An asparagine in a loop just beyond the end of a helix, flanked by two leucines, marked the binding site on the target, a helix-turn-helix transcriptional regulator from Bacilli. The binder was a nanobody of 122 residues. All structures and effects on binding described here came from computation, not experiment.

Target sequence: MCCWLLIYDSIKEKLITHLEVIVLEIVNHVQHYRKQANLTQEKLAQLAHVSRKTINSLERGHYTPSLLLALQISKILNLDINVIFSIKE

Starting nanobody: EVQLQASGGGFVQPGGSLRLSCAASGAISSNSNPGWFRQAPGKEREFVSAINGGSGTNHYYADSVKGRFTISRDNSKNTVYLQMNSLRAEDTATYYCAWWETRNSYRQYVYWGQGTQVTVSS

Predicted structure:
Amino acid sequence: MCCWLLIYDSIKEKLITHLEVIVLEIVNHVQHYRKQANLTQEKLAQLAHVSRKTINSLERGHYTPSLLLALQISKILNLDINVIFSIKE
Amino acid sequence: EVQLQASGGGFVQPGGSLRLSCAASGAISSNSNPGWFRQAPGKEREFVSAINGGSGTNHYYADSVKGRFTISRDNSKNTVYLQMNSLRAEDTATYYCAWWETRNSYRQYVYWGQGTQVTVSS
Repeated sequence: MCCWLLIYDSIKEKLITHLEVIVLEIVNHVQHYRKQANLTQEKLAQLAHVSRKTINSLERGHYTPSLLLALQISKILNLDINVIFSIKE
Repeated sequence: EVQLQASGGGFVQPGGSLRLSCAASGAISSNSNPGWFRQAPGKEREFVSAINGGSGTNHYYADSVKGRFTISRDNSKNTVYLQMNSLRAEDTATYYCAWWETRNSYRQYVYWGQGTQVTVSS
């Protein structure tokens, strides 16, 4: 019986489990609530002091905002930050 | 001290309607923002709807209820309402009203009412 195959399989299983624990993402509803506030991406960007490209990237899920930007958006929309943003579990 | 009293829950068939109300007593700022949350058994509390206060009032709805639920308020009675139409079994939950204050850029629900049960079943 080859002990090296058993060792390889154990290491592989540990790596997969470790990777699953490491992956965290933000789920955001910025577009959903921005539209309900009747704001354009440009206007939200202006109020948040960022580029429109930044807002677009955020809404498409390609950008994890800084804490400052998330708080600014909560203030601008006047909506609880935990309603707009959450961590995907 | 602010006290919240939610009412209007009940048993209703799918497709039916209910109107929830939540009256606030005590001193409430005209800038306070009422909202509704719900919690089904075994699930986390989730956002349903809110009104932001002040000028330029916005009405916010979670995606799951947009188009079926309508939030409104009557400032003369310090009361917020949730009109729930086209109810589905998935809307079955305990519904909670909440108010938050705008203080130095904080946006957090500060006052919470007791829940009222809504059950949608055949």

In the starting model, that asparagine, target N78, formed a hydrogen bond with binder N33 in CDR1 and lay against N52 in CDR2. From CDR3, R107 rested on target K75 and Y109 on target D80. The nanobody framework supplied aromatic rings: F37 met target V83, F47 met target Y33 and V83, and Y60 lay among target Y33, Q36, A37, L77 and L79. Every change below was made in the binder, and each design was compared with its parent sequence, the best found up to that point.

The first design, Q108R+Y109I, altered two CDR3 residues at target D80, a glutamine that grazed it and a tyrosine that packed against it. The result was a predicted loss. R108 formed a salt bridge with D80, but I109 made no lasting contact, suggesting that the charge pair could not replace the ring's packing.

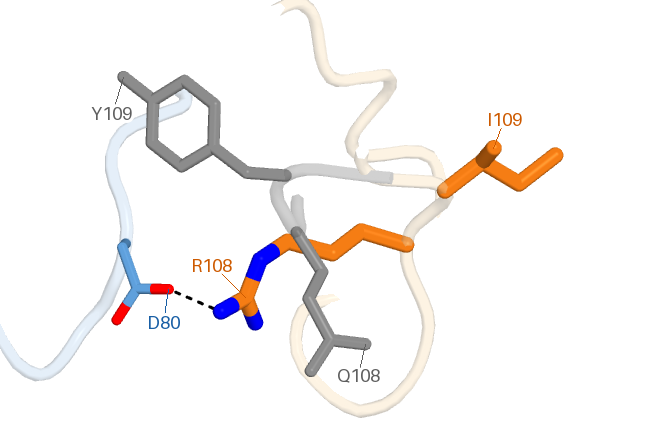
Q108R+Y109I beside target D80, with old side chains in gray, new ones in orange and target residues in blue. Dashes in these pictures mark polar contacts in a single prediction; the description keeps to bonds found in a majority of the models.

N33E+R107K replaced the hydrogen-bond partner of target N78 and the arginine resting on target K75. It came out far behind in the prediction. No reliable binding geometry emerged, so contacts could not explain the loss.

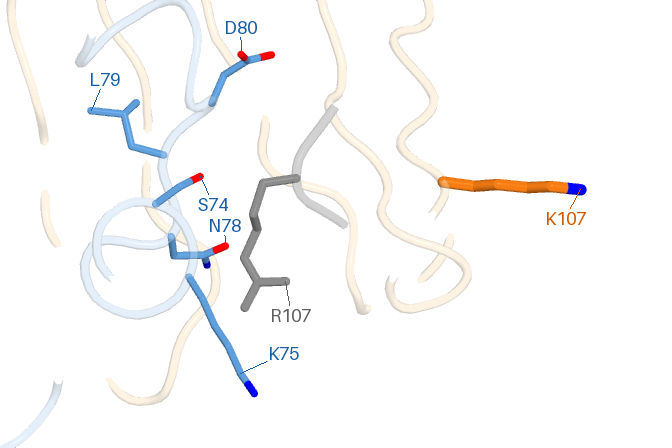
R107K superimposed on the parent's pose, near target K75 and N78.

In N52Q+R107N, the CDR2 amide against target N78 was lengthened and the side chain on target K75 shortened. This was predicted to be very damaging. The nanobody's placement was again uncertain, and neither change could be blamed individually.

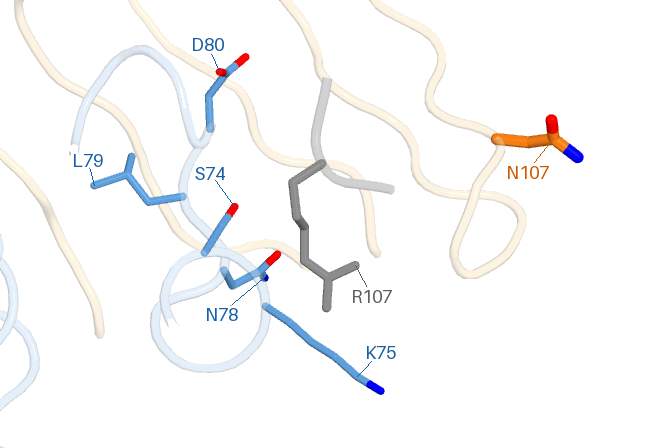
R107N overlaid on the parent's pose, with target S74, K75 and N78.

G53D+T102Y+R107P changed two residues at the fringe of target N78 and put proline in place of the arginine on target K75. A large predicted loss followed. Y102 hydrogen-bonded to N78 while binder N33 ceased to, and D53 and P107 only brushed the target. The tyrosine may have competed with N33, or the proline may have restricted CDR3.

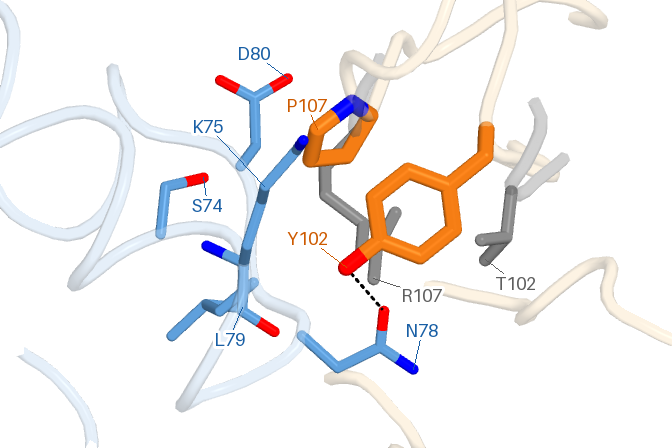
R107P and T102Y with target S74, K75, N78 and D80.

R107F+Q108N exchanged the arginine on target K75 for an aromatic residue and shortened the glutamine near target D80. The design was inferior by the score. N108 still grazed D80, but F107 found no stable partner and binder F37 left target V83, hinting at a shift that reached the framework.

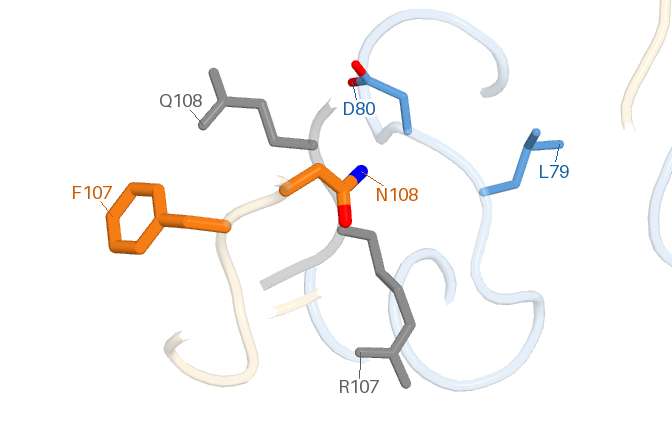
R107F+Q108N near target L79 and D80, with the parent overlaid on the new pose.

H59T+R107T+Y109N placed small polar residues where the parent had skimmed target Q36 and packed on K75 and D80, respectively. The prediction put it far behind. It could not be positioned with confidence; removing two large CDR3 side chains together was one possible cause.

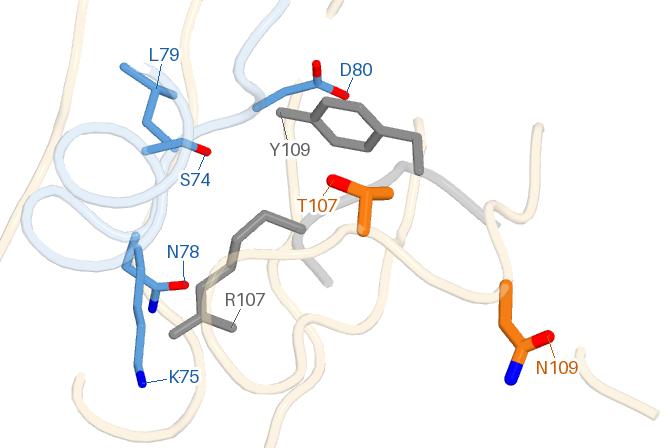
R107T and Y109N on the parent's pose, beside target K75 and D80.

N33Q+A50H+R107W enlarged the residue bonded to target N78 and an alanine just reaching target L79, and introduced tryptophan opposite target K75. The predicted loss was large. Without a trustworthy model of the complex, crowding around the target loop remained only a conjecture.

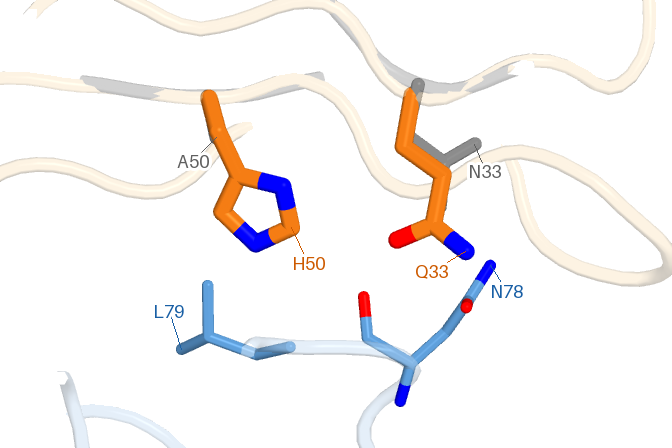
N33Q and A50H on the parent's pose, next to target N78 and L79.

H59S+W100T+R107F replaced a histidine in light contact with target Q36, a tryptophan skimming target N78 and L79, and the arginine on target K75. The combination was predicted to be tolerated, with no clear gain, and the parent sequence was retained. S59 stayed near Q36, T100 had no steady partner, and F107 packed on target S74, K75 and N78. The same phenylalanine had found no partner alongside Q108N, so its placement apparently depended on the surrounding sequence.

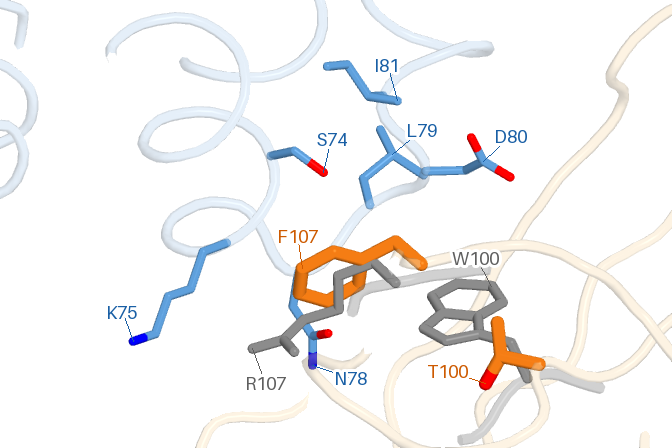
R107F and W100T with target S74, K75, N78 and L79.

N58F+T102S+R107T altered residues that lay on target A37, near N78 and on K75, respectively. It came out behind in the prediction. F58 reached target N38 as well as A37, S102 stayed marginal, and binder Y106 picked up target L71, but T107 lost its hold. The added packing seemingly did not cover the cost of the changes.

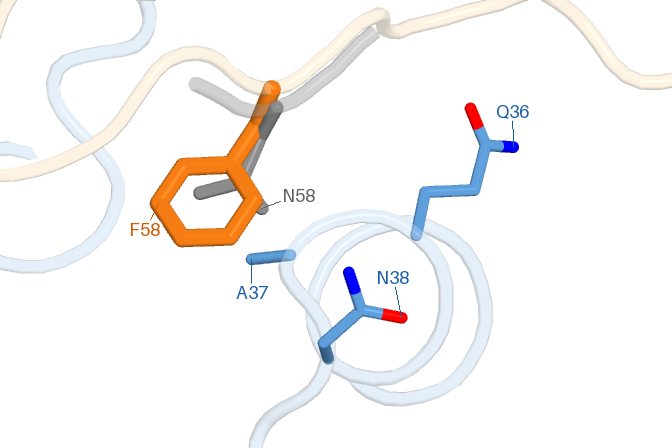
N58F beside target Q36, A37 and N38.

G53R+R107E added a positive charge at a glycine bordering target N78 and reversed the charge facing target K75. The pair was predicted to be damaging. The R53 backbone bonded to N78, and binder N52 to the N78 backbone, yet E107 made no persistent contact. Opposite charge alone was evidently insufficient to secure a salt bridge with the lysine.

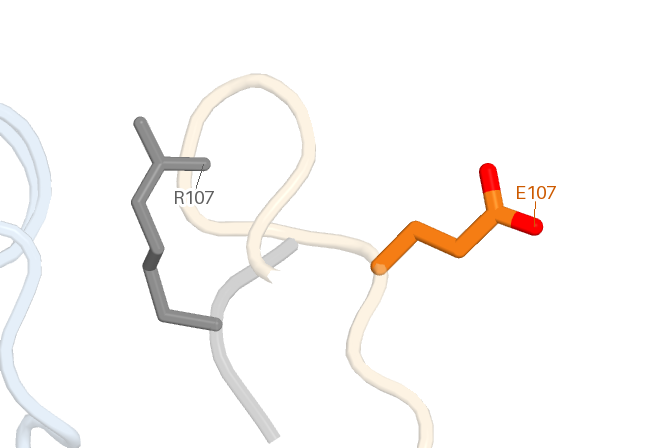
R107E, with the parent overlaid on the new pose.

W100N+Y106W removed the tryptophan skimming target N78 and L79 and installed another in place of a CDR3 tyrosine that had no steady contact. This brought a predicted gain, and the design became the parent sequence. N100 stayed clear of the target, while W106 packed on target L71 and I81 and used its backbone to bond with target S74 and the I81 backbone. Binder S105 also engaged L71 and S74. Around target N78, binder N33 lost its hydrogen bond, but N52, R107 and the G53 backbone each made one. The broader CDR3 contact probably helped, although the two changes were not tested separately.

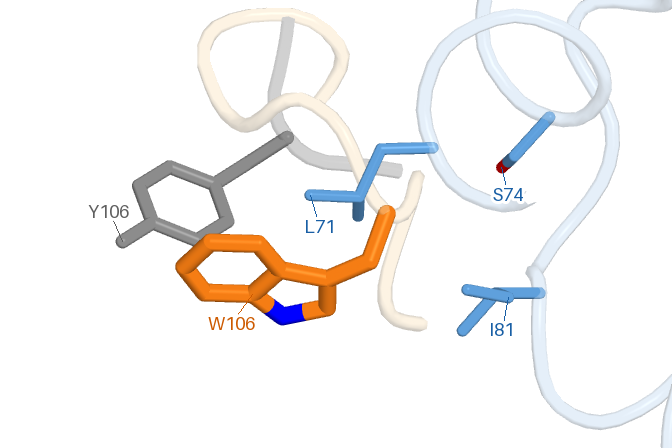
Y106W among target L71, S74 and I81, with the previous binder overlaid on the new pose.

N58S+R107S shortened the residue on target A37 and the arginine, which now spanned target K75, N78 and L79. By the score, it was inferior to the new parent. Both serines made only glancing contacts, and binder G53, S105 and W106 each lost a backbone hydrogen bond, suggesting that the loops had loosened.

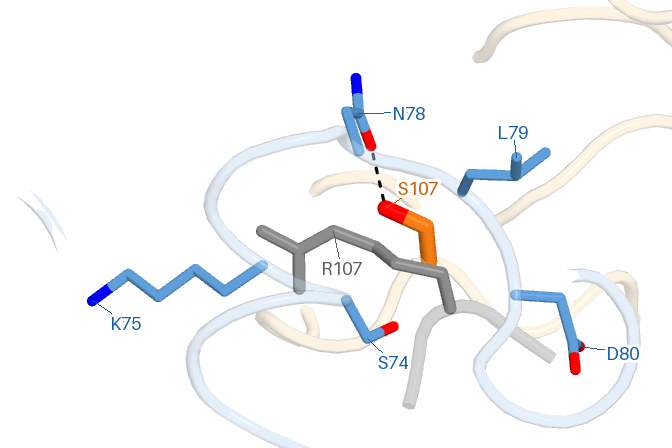
R107S near target K75, N78 and D80.

N33H+W106E+Y109K changed the asparagine now just reaching target N78 and put charges in place of the rings on target L71 and I81 and on target D80. It was predicted to be severely damaging. No dependable pose was found, perhaps because flexible, charged chains substituted poorly for two packed aromatic residues at once.

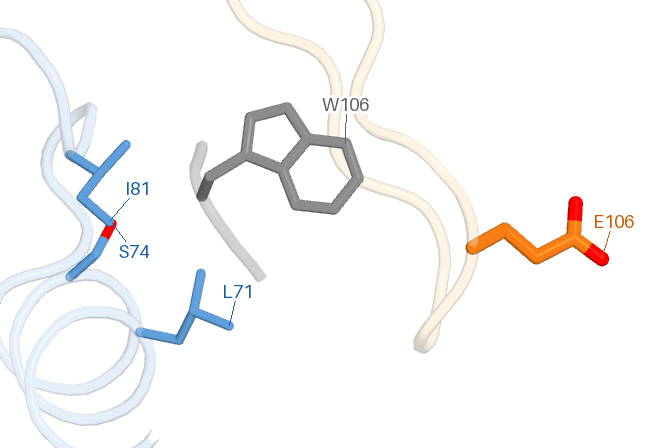
W106E on the parent's pose, with target L71, S74 and I81.

N52L+W106G+R107V made two hydrogen-bond partners of target N78 aliphatic and removed the ring on target L71 and I81. The design fell far behind in the prediction. L52 and V107 still packed on N78, but their side chains could not bond to it. G106 merely brushed the target, binder S105 lost its contacts, and the Y109 backbone released target D80. Lost polar pairing and glycine's flexibility were both plausible causes.

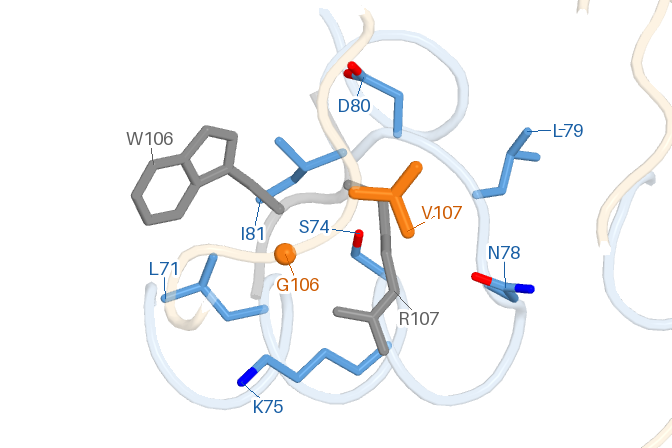
R107V and W106G with target L71, N78, L79, D80 and I81.

N33D+N100S turned the amide at the edge of target N78 into an acid and changed a residue with no steady target contact. The outcome was a large predicted loss. D33 gained a hydrogen bond to N78 and S100 remained unengaged, while binder G53 and S105 lost their bonds and S105 its packing. The charge may have been unfavorable there, or position 100 may have influenced the shape of CDR3.

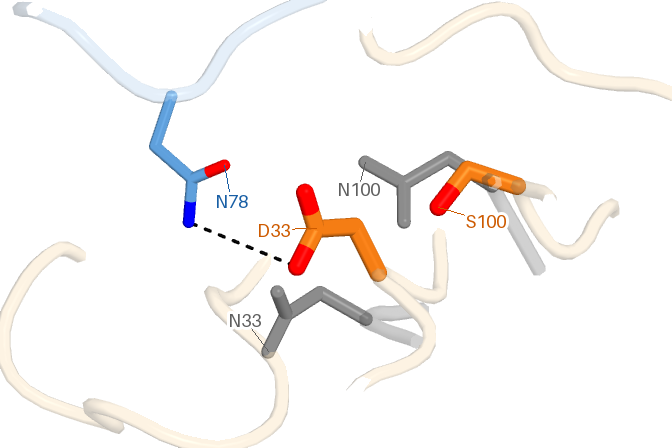
N33D+N100S with target N78.

N52T+W106T+R107Q put different polar residues at two positions bonded to target N78 and threonine in place of the ring on target L71 and I81. It came out ahead in the prediction and became the parent sequence. T52 packed on N78, Q107 bonded to it while packing on it and target L79, and binder N33 recovered its bond. T106 made no steady contact, and the interactions of binder G53 and S105 disappeared. The tryptophan's patch was therefore dispensable in this setting, possibly because two neutral amides suited N78 well.

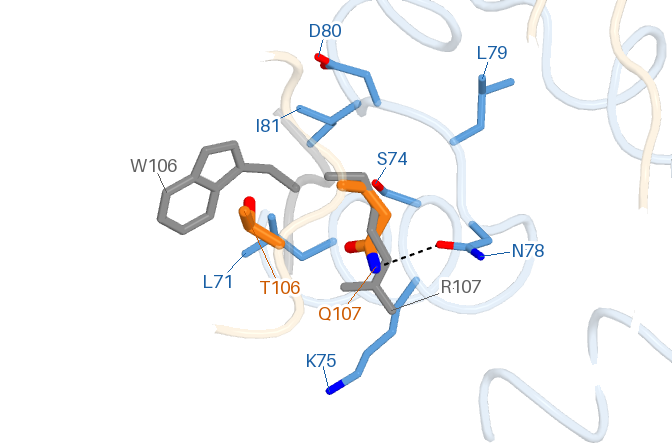
R107Q and W106T with target L71, N78, L79 and I81.

N33D+N58I+Q107R placed charges at both amides bonded to target N78 and isoleucine at the residue on target A37. It was greatly inferior by the score and was not kept. The complex could not be modelled reliably, leaving disruption of the amide pairing a plausible but unconfirmed explanation.

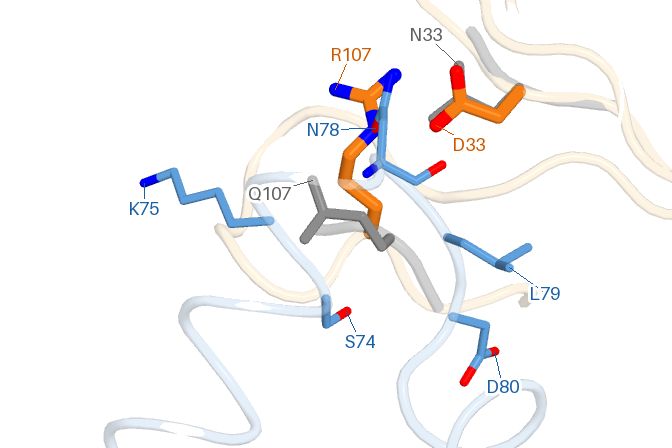
Q107R and N33D on the parent's pose, near target K75, N78 and L79.

The best design overall thus differed from the start by N52T+W100N+Y106T+R107Q. It came out far ahead of the starting nanobody in the prediction, with a confidently modelled interface.

Final nanobody: EVQLQASGGGFVQPGGSLRLSCAASGAISSNSNPGWFRQAPGKEREFVSAITGGSGTNHYYADSVKGRFTISRDNSKNTVYLQMNSLRAEDTATYYCAWNETRNSTQQYVYWGQGTQVTVSS

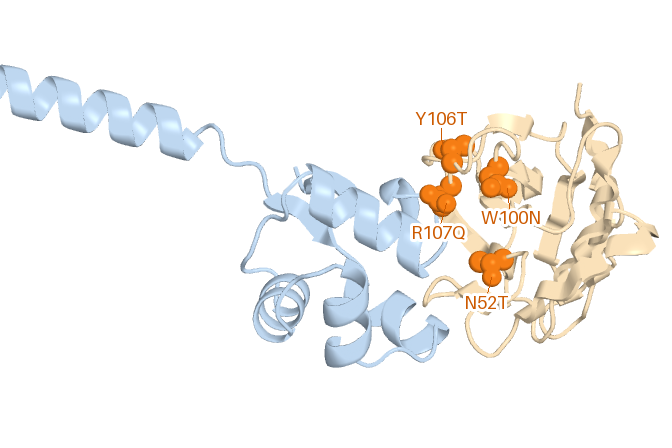
The final complex, with the target in pale blue, the binder in pale orange and side chains that differ from the start as orange spheres.

Taken together, the predictions favored neutral polar partners around target N78, whose amide can both donate and accept hydrogen bonds. Binder N33 and Q107 supplied the bonds, and T52 added compact packing. They also favored aromatic cover for the neighboring surface: binder F37 on target V83, F47 on target Y33, L79 and V83, and Y109 on target D80. Binder Y60 spanned target Y33, Q36, A37, L77 and L79 and bonded to the L77 backbone, while the Y61 backbone bonded to target H32 and Q36. These framework residues were never varied, so their importance was inferred from the models alone. Binder positions 100 and 106 needed no direct contact.

The predictions disfavored every design that replaced binder N33, Y109 or N58, the partner of target A37, most consistently by a wide margin for N33, although other changes always accompanied these. Aliphatic residues at binder positions 52 and 107, combined with glycine at 106, also fared poorly. An extra salt bridge or hydrogen bond did not ensure a predicted gain; the favored binder kept its aromatic framework seated and met the target's asparagine with uncharged amides.